# Editing a minibinder against serine acetyltransferase

Target, serine acetyltransferase from Eubacteriales: MKKHIIEISKELKKNKGFRTKLSLICYRIGFLENYIIKRKILKIILNILYKVLKLFTFVFSTGDIPPKGCYIDYGIRVPHGFQGIFINENAKIGKNVTIFQNVTLGAIEKTPYKANIIIGNDVYIGCGCIILGNTQIGNNVRIGAGTKIINKNIPDNKTVVNKYELTII

Starting binder, 86 residues: SMLKFIIRFIIFVLELYVKKIKNKKEKKNLRKDIKAIEKLVKSGGDKKTLKEVIRVLRKFIKIVDNPMLRRDLKELIEDLEAFIKA

This is the structural model for those sequences.
Amino acid sequence: MKKHIIEISKELKKNKGFRTKLSLICYRIGFLENYIIKRKILKIILNILYKVLKLFTFVFSTGDIPPKGCYIDYGIRVPHGFQGIFINENAKIGKNVTIFQNVTLGAIEKTPYKANIIIGNDVYIGCGCIILGNTQIGNNVRIGAGTKIINKNIPDNKTVVNKYELTII
Amino acid sequence: SMLKFIIRFIIFVLELYVKKIKNKKEKKNLRKDIKAIEKLVKSGGDKKTLKEVIRVLRKFIKIVDNPMLRRDLKELIEDLEAFIKA
Repeated sequence: MKKHIIEISKELKKNKGFRTKLSLICYRIGFLENYIIKRKILKIILNILYKVLKLFTFVFSTGDIPPKGCYIDYGIRVPHGFQGIFINENAKIGKNVTIFQNVTLGAIEKTPYKANIIIGNDVYIGCGCIILGNTQIGNNVRIGAGTKIINKNIPDNKTVVNKYELTII
Repeated sequence: SMLKFIIRFIIFVLELYVKKIKNKKEKKNLRKDIKAIEKLVKSGGDKKTLKEVIRVLRKFIKIVDNPMLRRDLKELIEDLEAFIKA
């Protein structure tokens, strides 16, 4: 337990703003309940606390909160809070990942195959990125703003950007 | 003591929501219900207090318009009921 509290504290220091910190605390209580705590009575207590915190954040519109079933390792940074960030419950996210606003980590609808998104450690995800399907992102990957990655595996230590053209009139 | 913390946090959230209620009758009724819970917290009857919290939350669901908030409240009530039986 002490190691997890230390890691959560370090993570909170990486994120500025009351609303962001509150959303992270709420997610991390759910995370502890879902992945760390084994004793039934403690799991019930933590789950109640998680739901009361979620109610509080909802009443005060503090922003989106990742589903507690989504595994996010410690050290997540959200420089603009959780606004517009949608993470599928089946996603697994490594240590020290940075996620900007309006990022989707999601399944592809209308397929019988349910996608799992795996994000490695030390990944940077620019704003507006859409990552869908069976997609694996390696460690130390940087994904430029607005990038769409669908059913692809990105090796470690890569930078992924769009090709695009501008029409200036 | 953890149970008392959770109950006091629920009271705090309900008190904040009372400020947003425009209907004077609903506002007065929820304040009355909150005071009833606070009295039971002081008497030290943890199981009785939690049952009163559940009763108030069920009434609160009826005045909430947001479907997502209603769902979250229903799930909270189910967890509190499970805790009483444990």

The site is a largely hydrophobic, helical stretch of the target from Ile41 to Phe60, with polar residues at Asn47, Lys51 and Lys54 and a nearby loop bearing Asp64. The binder meets it mainly with helices 1 and 4. All structures and outcomes here are model predictions, untested by experiment.

## Leu73Ala and Leu80Phe

This pair is predicted to fall far short of the starting design. In helix 4, Leu73 rests on target Leu55 and Leu80 on target Ile48. With one shrunk and the other enlarged, the model finds no reliable binding arrangement.

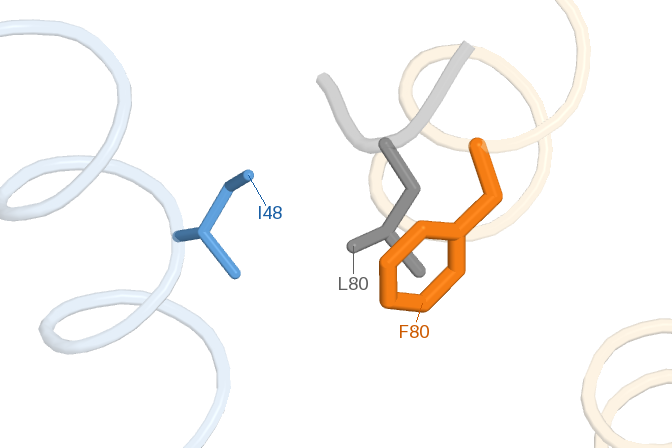
Leu80Phe beside target Ile48, with the old side chain gray, the new one orange and the target blue. Each close-up shows one of several predicted models, with close polar atoms joined by dashes; a bond that most other predictions lack is treated as absent in the text.

## Leu16Met, Asp72Leu, Glu75Asp and Asp79Ala

These edits bring a large gain in predicted affinity. In helix 4, Leu72 gives up a salt bridge to target Lys54 but lies against Lys54, Leu55 and Phe58. Ala79 keeps target Ile48 while losing polar bonds to Asn47 and Lys51, and Asp75 stays on target Lys51. In helix 1, Met16 trades target Phe56 for Val59.

Shedding two charges plausibly suits this oily surface, though no edit can be credited alone. All four carry forward.

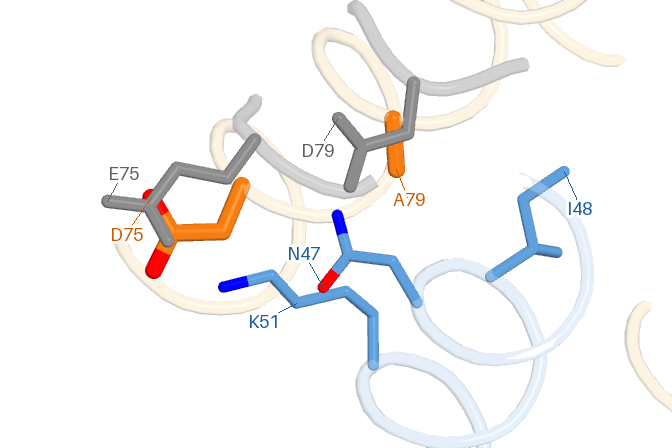
Asp79Ala and Glu75Asp with target Asn47, Ile48 and Lys51.

## Leu73Gln and Ala86Lys

Per the model, these edits probably impair recognition severely. Polar Gln73 only grazes target Leu55, and although the terminal Lys86 reaches target Ile44, binder residues 6 and 79 lose target Ile48. Weaker hydrophobic packing is a likely cause.

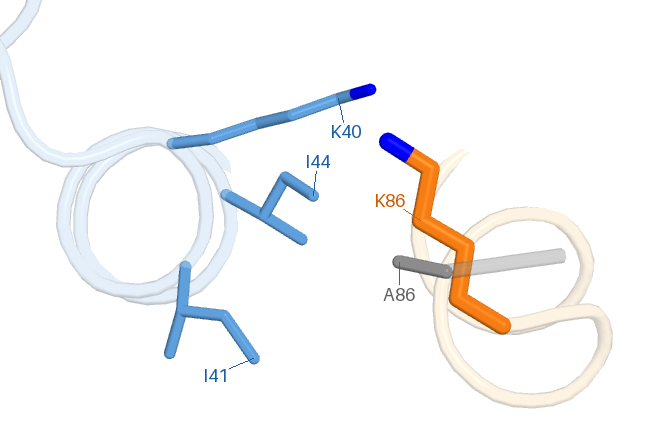
Ala86Lys with target Lys40, Ile41 and Ile44.

## Phe9Trp, Val13Asn, Tyr17His and Leu76Lys

These binder edits are expected to lower affinity sharply, and no dependable pose emerges. Phe9 and Val13 in helix 1, with Leu76 in helix 4, cover target Val52, Leu55 and Phe56, while Tyr17 has no steady partner. Putting an amide and a charge into that nonpolar patch is probably costly.

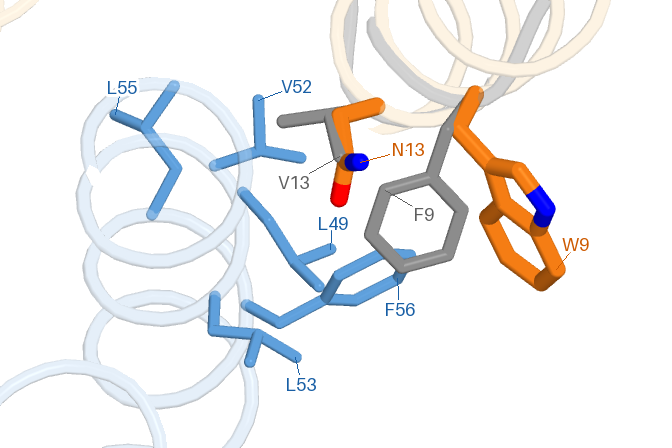
Phe9Trp and Val13Asn, overlaid on the earlier pose, with target Leu49, Val52, Leu53, Leu55 and Phe56.

## Leu69Glu and Leu80Phe

This pair is predicted to underperform the best design so far. In helix 4, Glu69 keeps target Phe58 and adds Val59, while Phe80 stays on target Ile48. However, binder residues 6, 9 and 16 each lose a contact, and a carboxylate may sit poorly among these nonpolar neighbors.

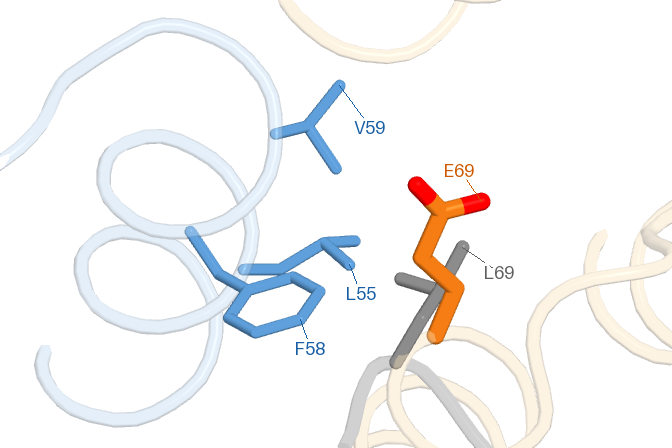
Leu69Glu with target Leu55, Phe58 and Val59.

## Tyr17Phe

With Tyr17Phe, predicted affinity rises. In helix 1, tyrosine has no consistent target partner, whereas phenylalanine settles against target Phe58 and Val59. Removing the hydroxyl probably makes the ring easier to bury. The edit carries forward.

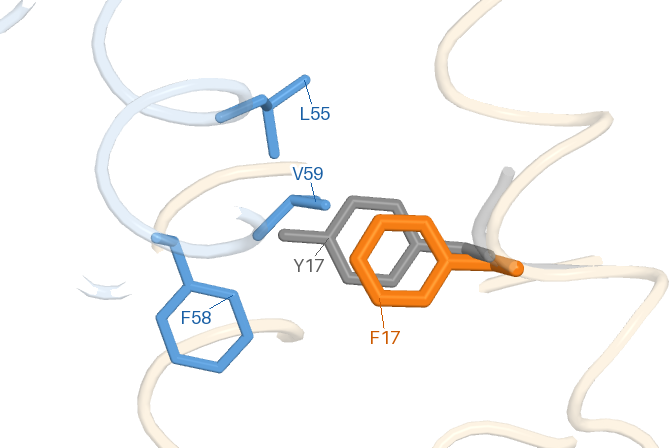
Tyr17Phe with target Leu55, Phe58 and Val59.

## Phe5Gly

Per the model, Phe5Gly probably leaves recognition intact. Neither residue at this helix 1 position makes lasting contact with the target, which may be why the ring is dispensable. With no clear gain, Phe5 stays.

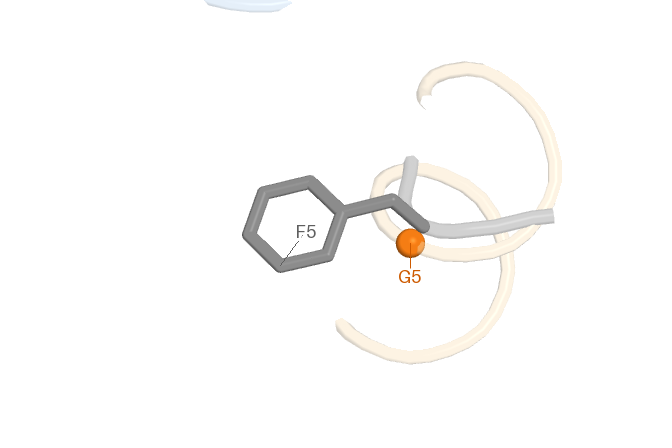
Phe5Gly, with no target residue close enough to draw.

## Ile10Val, Phe17Met, Leu72Val and Asp75Arg

These edits are expected to lower affinity greatly. The binder docks differently: in helix 1, Val10 leaves target Val52 and Met17 moves to target Phe56. In helix 4, Val72 shifts to target Val52 and Arg75 leaves target Lys51. Shorter side chains and repulsion from that lysine could both contribute.

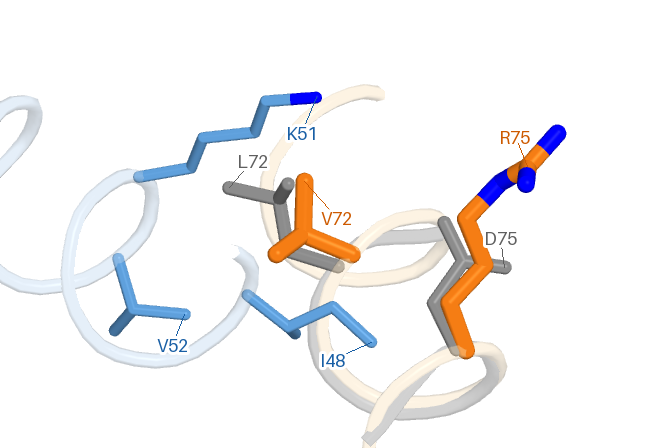
Leu72Val and Asp75Arg with target Ile48, Lys51 and Val52, the old binder overlaid on the new pose.

## Leu72Trp

Leu72Trp is predicted to trail the best design so far by a wide margin. Leucine fits against target Lys54, Leu55 and Phe58, but tryptophan yields no credible pose. Its double ring is probably too bulky for this part of helix 4.

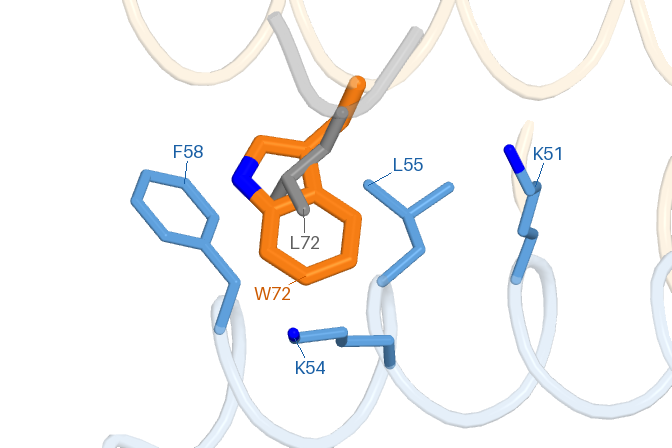
Leu72Trp with target Lys51, Lys54, Leu55 and Phe58.

## Phe12Ala, Met68Leu, Leu69Met and Leu76Phe

As a result of these edits, much predicted affinity is lost, along with any well-defined pose. Ala12 removes a helix 1 ring from target Phe56. In helix 4, residues 68 and 69 alter the cover over target Phe58, and Phe76 may crowd target Lys51 and Val52. Staying hydrophobic is evidently not enough.

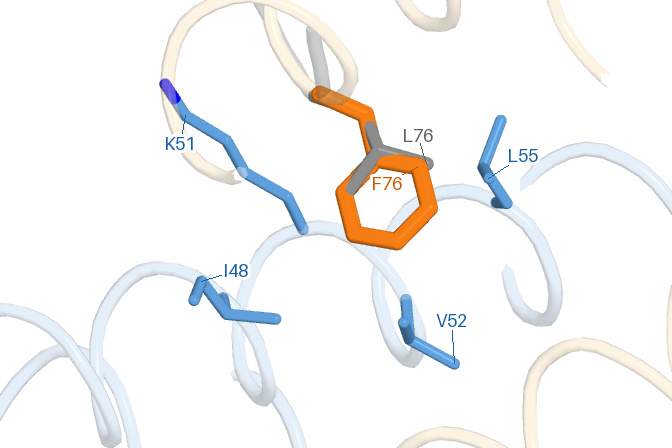
Leu76Phe with target Ile48, Lys51, Val52 and Leu55.

## Met2Gln, Ile6Met, Ile10Met and Ala82Ile

Per the model, this set probably impairs recognition badly. In helix 1, Gln2 still just brushes target Ile45 and Met6 keeps target Ile48, but Met10 nearly loses target Val52. In helix 4, Ile82 gains target Ile44 while Leu76 and Ala79 each lose a contact, suggesting a looser fit overall.

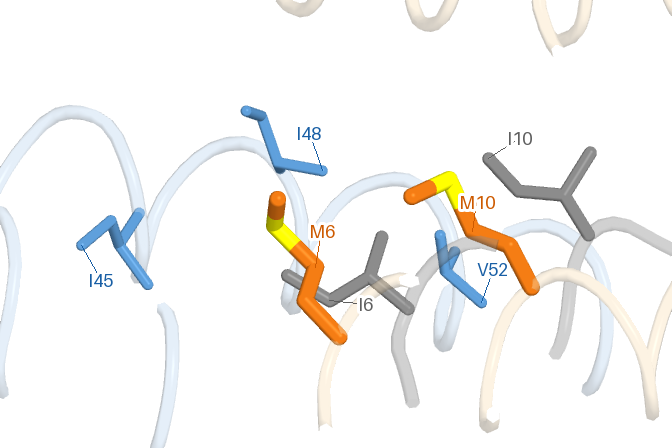
Ile6Met and Ile10Met with target Ile45, Ile48 and Val52.

## Met68Arg and Phe83Tyr

These helix 4 edits are expected to raise affinity. Arg68 keeps methionine's contact with target Phe58 and adds a salt bridge to target Asp64, as its long stem and charged tip allow. Tyr83 covers target Ile41, Ile44, Ile45 and Ile48, as phenylalanine does. Either edit could be responsible, and both carry forward.

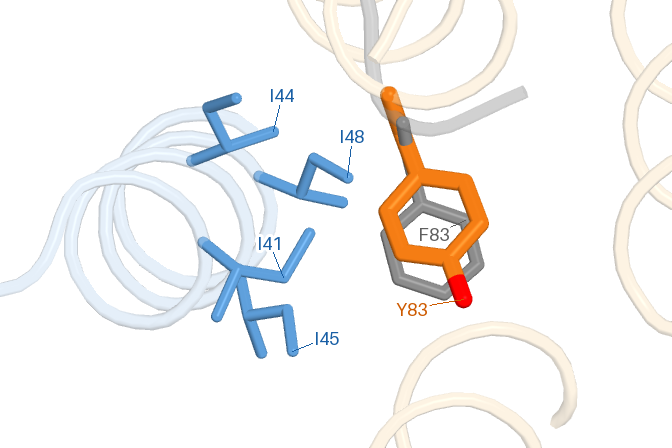
Phe83Tyr with target Ile41, Ile44, Ile45 and Ile48.

## Leu76Gly

Leu76Gly is predicted to fall well below the best design so far, with no reliable docking. Glycine removes the side chain lying on target Lys51 and Val52, probably leaving a cavity and loosening helix 4.

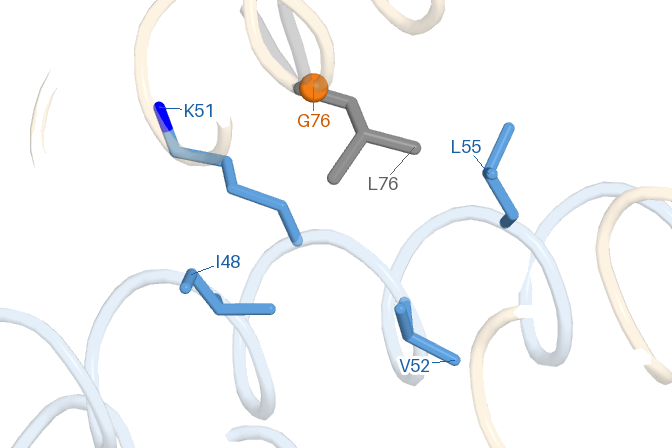
Leu76Gly with target Ile48, Lys51, Val52 and Leu55.

## Asn29Ser and Val41Leu

With these edits, predicted affinity is essentially unchanged. Both lie in helix 2, without steady target contact, and neither is kept. The bridge from binder Arg68 to target Asp64 disappears here, suggesting it is not essential.

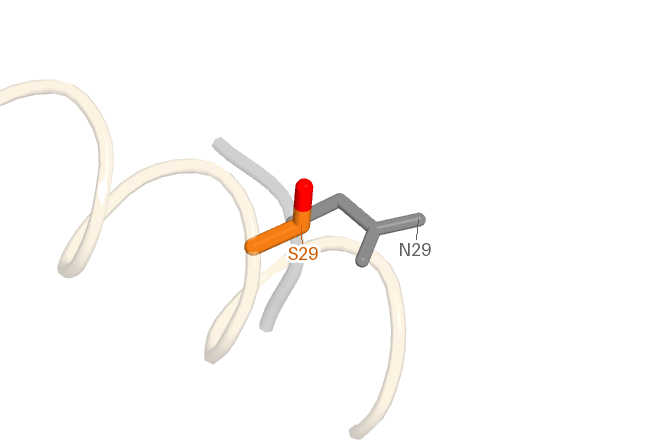
Asn29Ser, with no target residue close enough to draw.

## Leu69Glu, Leu72Phe, Ala79Asp and Ala82Val

Per the model, these helix 4 edits probably damage recognition severely, leaving no trustworthy pose. Glu69 and Asp79 put charges where nonpolar residues meet target Phe58 and Ile48. Phe72 may crowd target Leu55, while Val82 enlarges a residue that only skims target Ile44. Their separate effects are unknown.

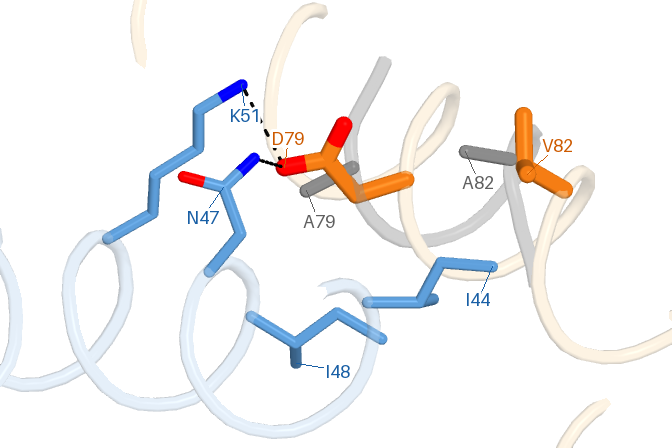
Ala79Asp and Ala82Val with target Ile44, Asn47, Ile48 and Lys51.

## Ile6Leu, Phe9Tyr, Ala79Glu and Leu80Tyr

These edits are expected to lower affinity steeply, and the pose becomes uncertain. In helix 1, Ile6 and Phe9 contact target Leu49 and Phe56; in helix 4, Ala79 and Leu80 share target Ile48. Two new hydroxyls and a carboxylate may be hard to bury there.

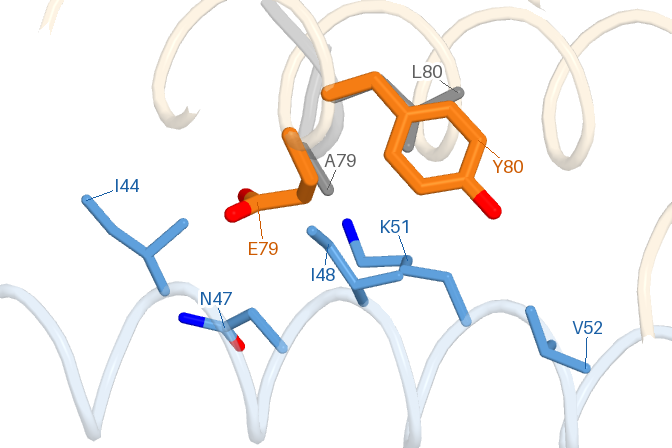
Ala79Glu and Leu80Tyr with target Ile44, Asn47, Ile48, Lys51 and Val52.

## Leu69Phe, Ala79Met, Leu80Gln and Ala82Pro

This set is predicted to do far worse than the best design so far, giving no convincing complex. Phe69 adds bulk near target Phe58, and Met79 and Gln80 add bulk and polarity near target Ile48. Pro82, lacking a backbone amide hydrogen, may also distort helix 4.

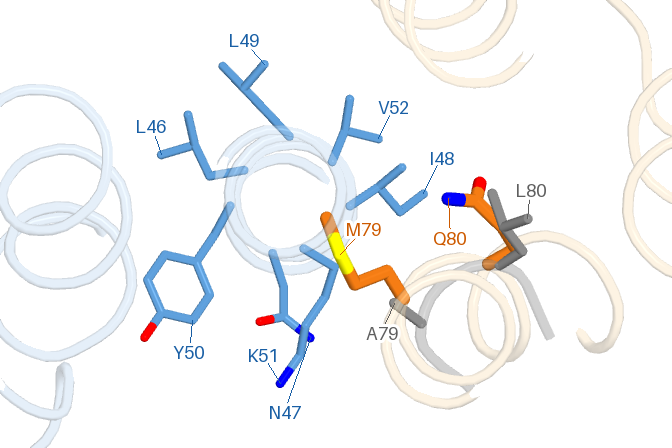
Ala79Met and Leu80Gln, overlaid on the earlier pose, with target Leu46 through Val52.

## Leu73Phe

With Leu73Phe, predicted affinity is neither clearly gained nor lost. The ring rests on target Leu55 just as leucine does. Given the earlier alanine and glutamine candidates, this helix 4 position appears to favor a sizable hydrophobic residue. Leu73 stays.

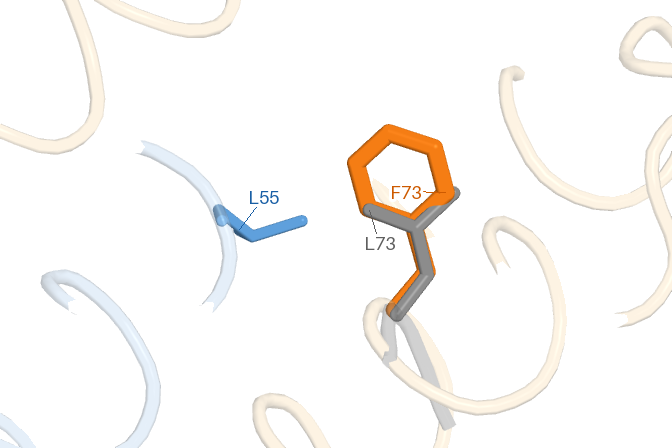
Leu73Phe beside target Leu55.

## What the target wants from a binder

The best design overall combines Leu16Met, Tyr17Phe, Met68Arg, Asp72Leu, Glu75Asp, Asp79Ala and Phe83Tyr. It is predicted to bind far better than the start, with a confidently modelled interface.

Final sequence: SMLKFIIRFIIFVLEMFVKKIKNKKEKKNLRKDIKAIEKLVKSGGDKKTLKEVIRVLRKFIKIVDNPRLRRLLKDLIEALEAYIKA

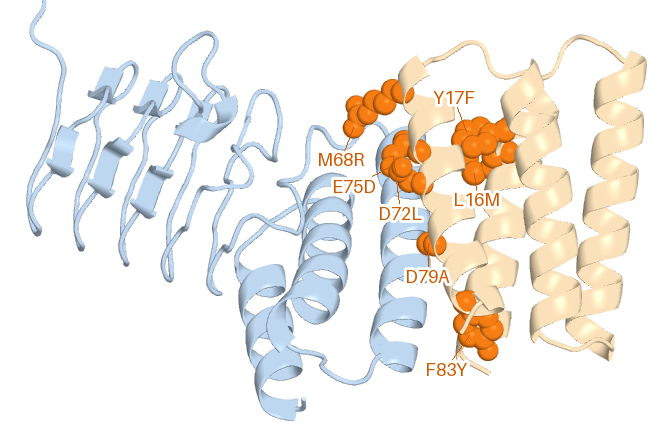
The final complex, with the target pale blue, the binder pale orange and side chains that differ from the start as orange spheres.

The predictions favor a close-fitting hydrophobic face built from two helices. On helix 1, binder Phe9, Ile10, Phe12 and Val13 cover target Val52, Leu55 and Phe56, while Met16 and Phe17 reach target Val59. Phenylalanine is preferred to tyrosine at 17.

On helix 4, the predictions favor leucine at 72, against target Lys54, Leu55 and Phe58, and at 76, against target Lys51 and Val52. Position 73 accepts leucine or phenylalanine. Leu69, Ala79, Leu80 and an aromatic residue at 83 complete the nonpolar face, with charged Arg68 and Asp75 near target Asp64 and Lys51. These latter preferences are less certain because they come from combined edits.

The clearest things to avoid are tryptophan at 72 and glycine at 76. The predictions also generally disfavor adding polar or charged groups within the hydrophobic face, and show no benefit from the edits confined to positions away from the target.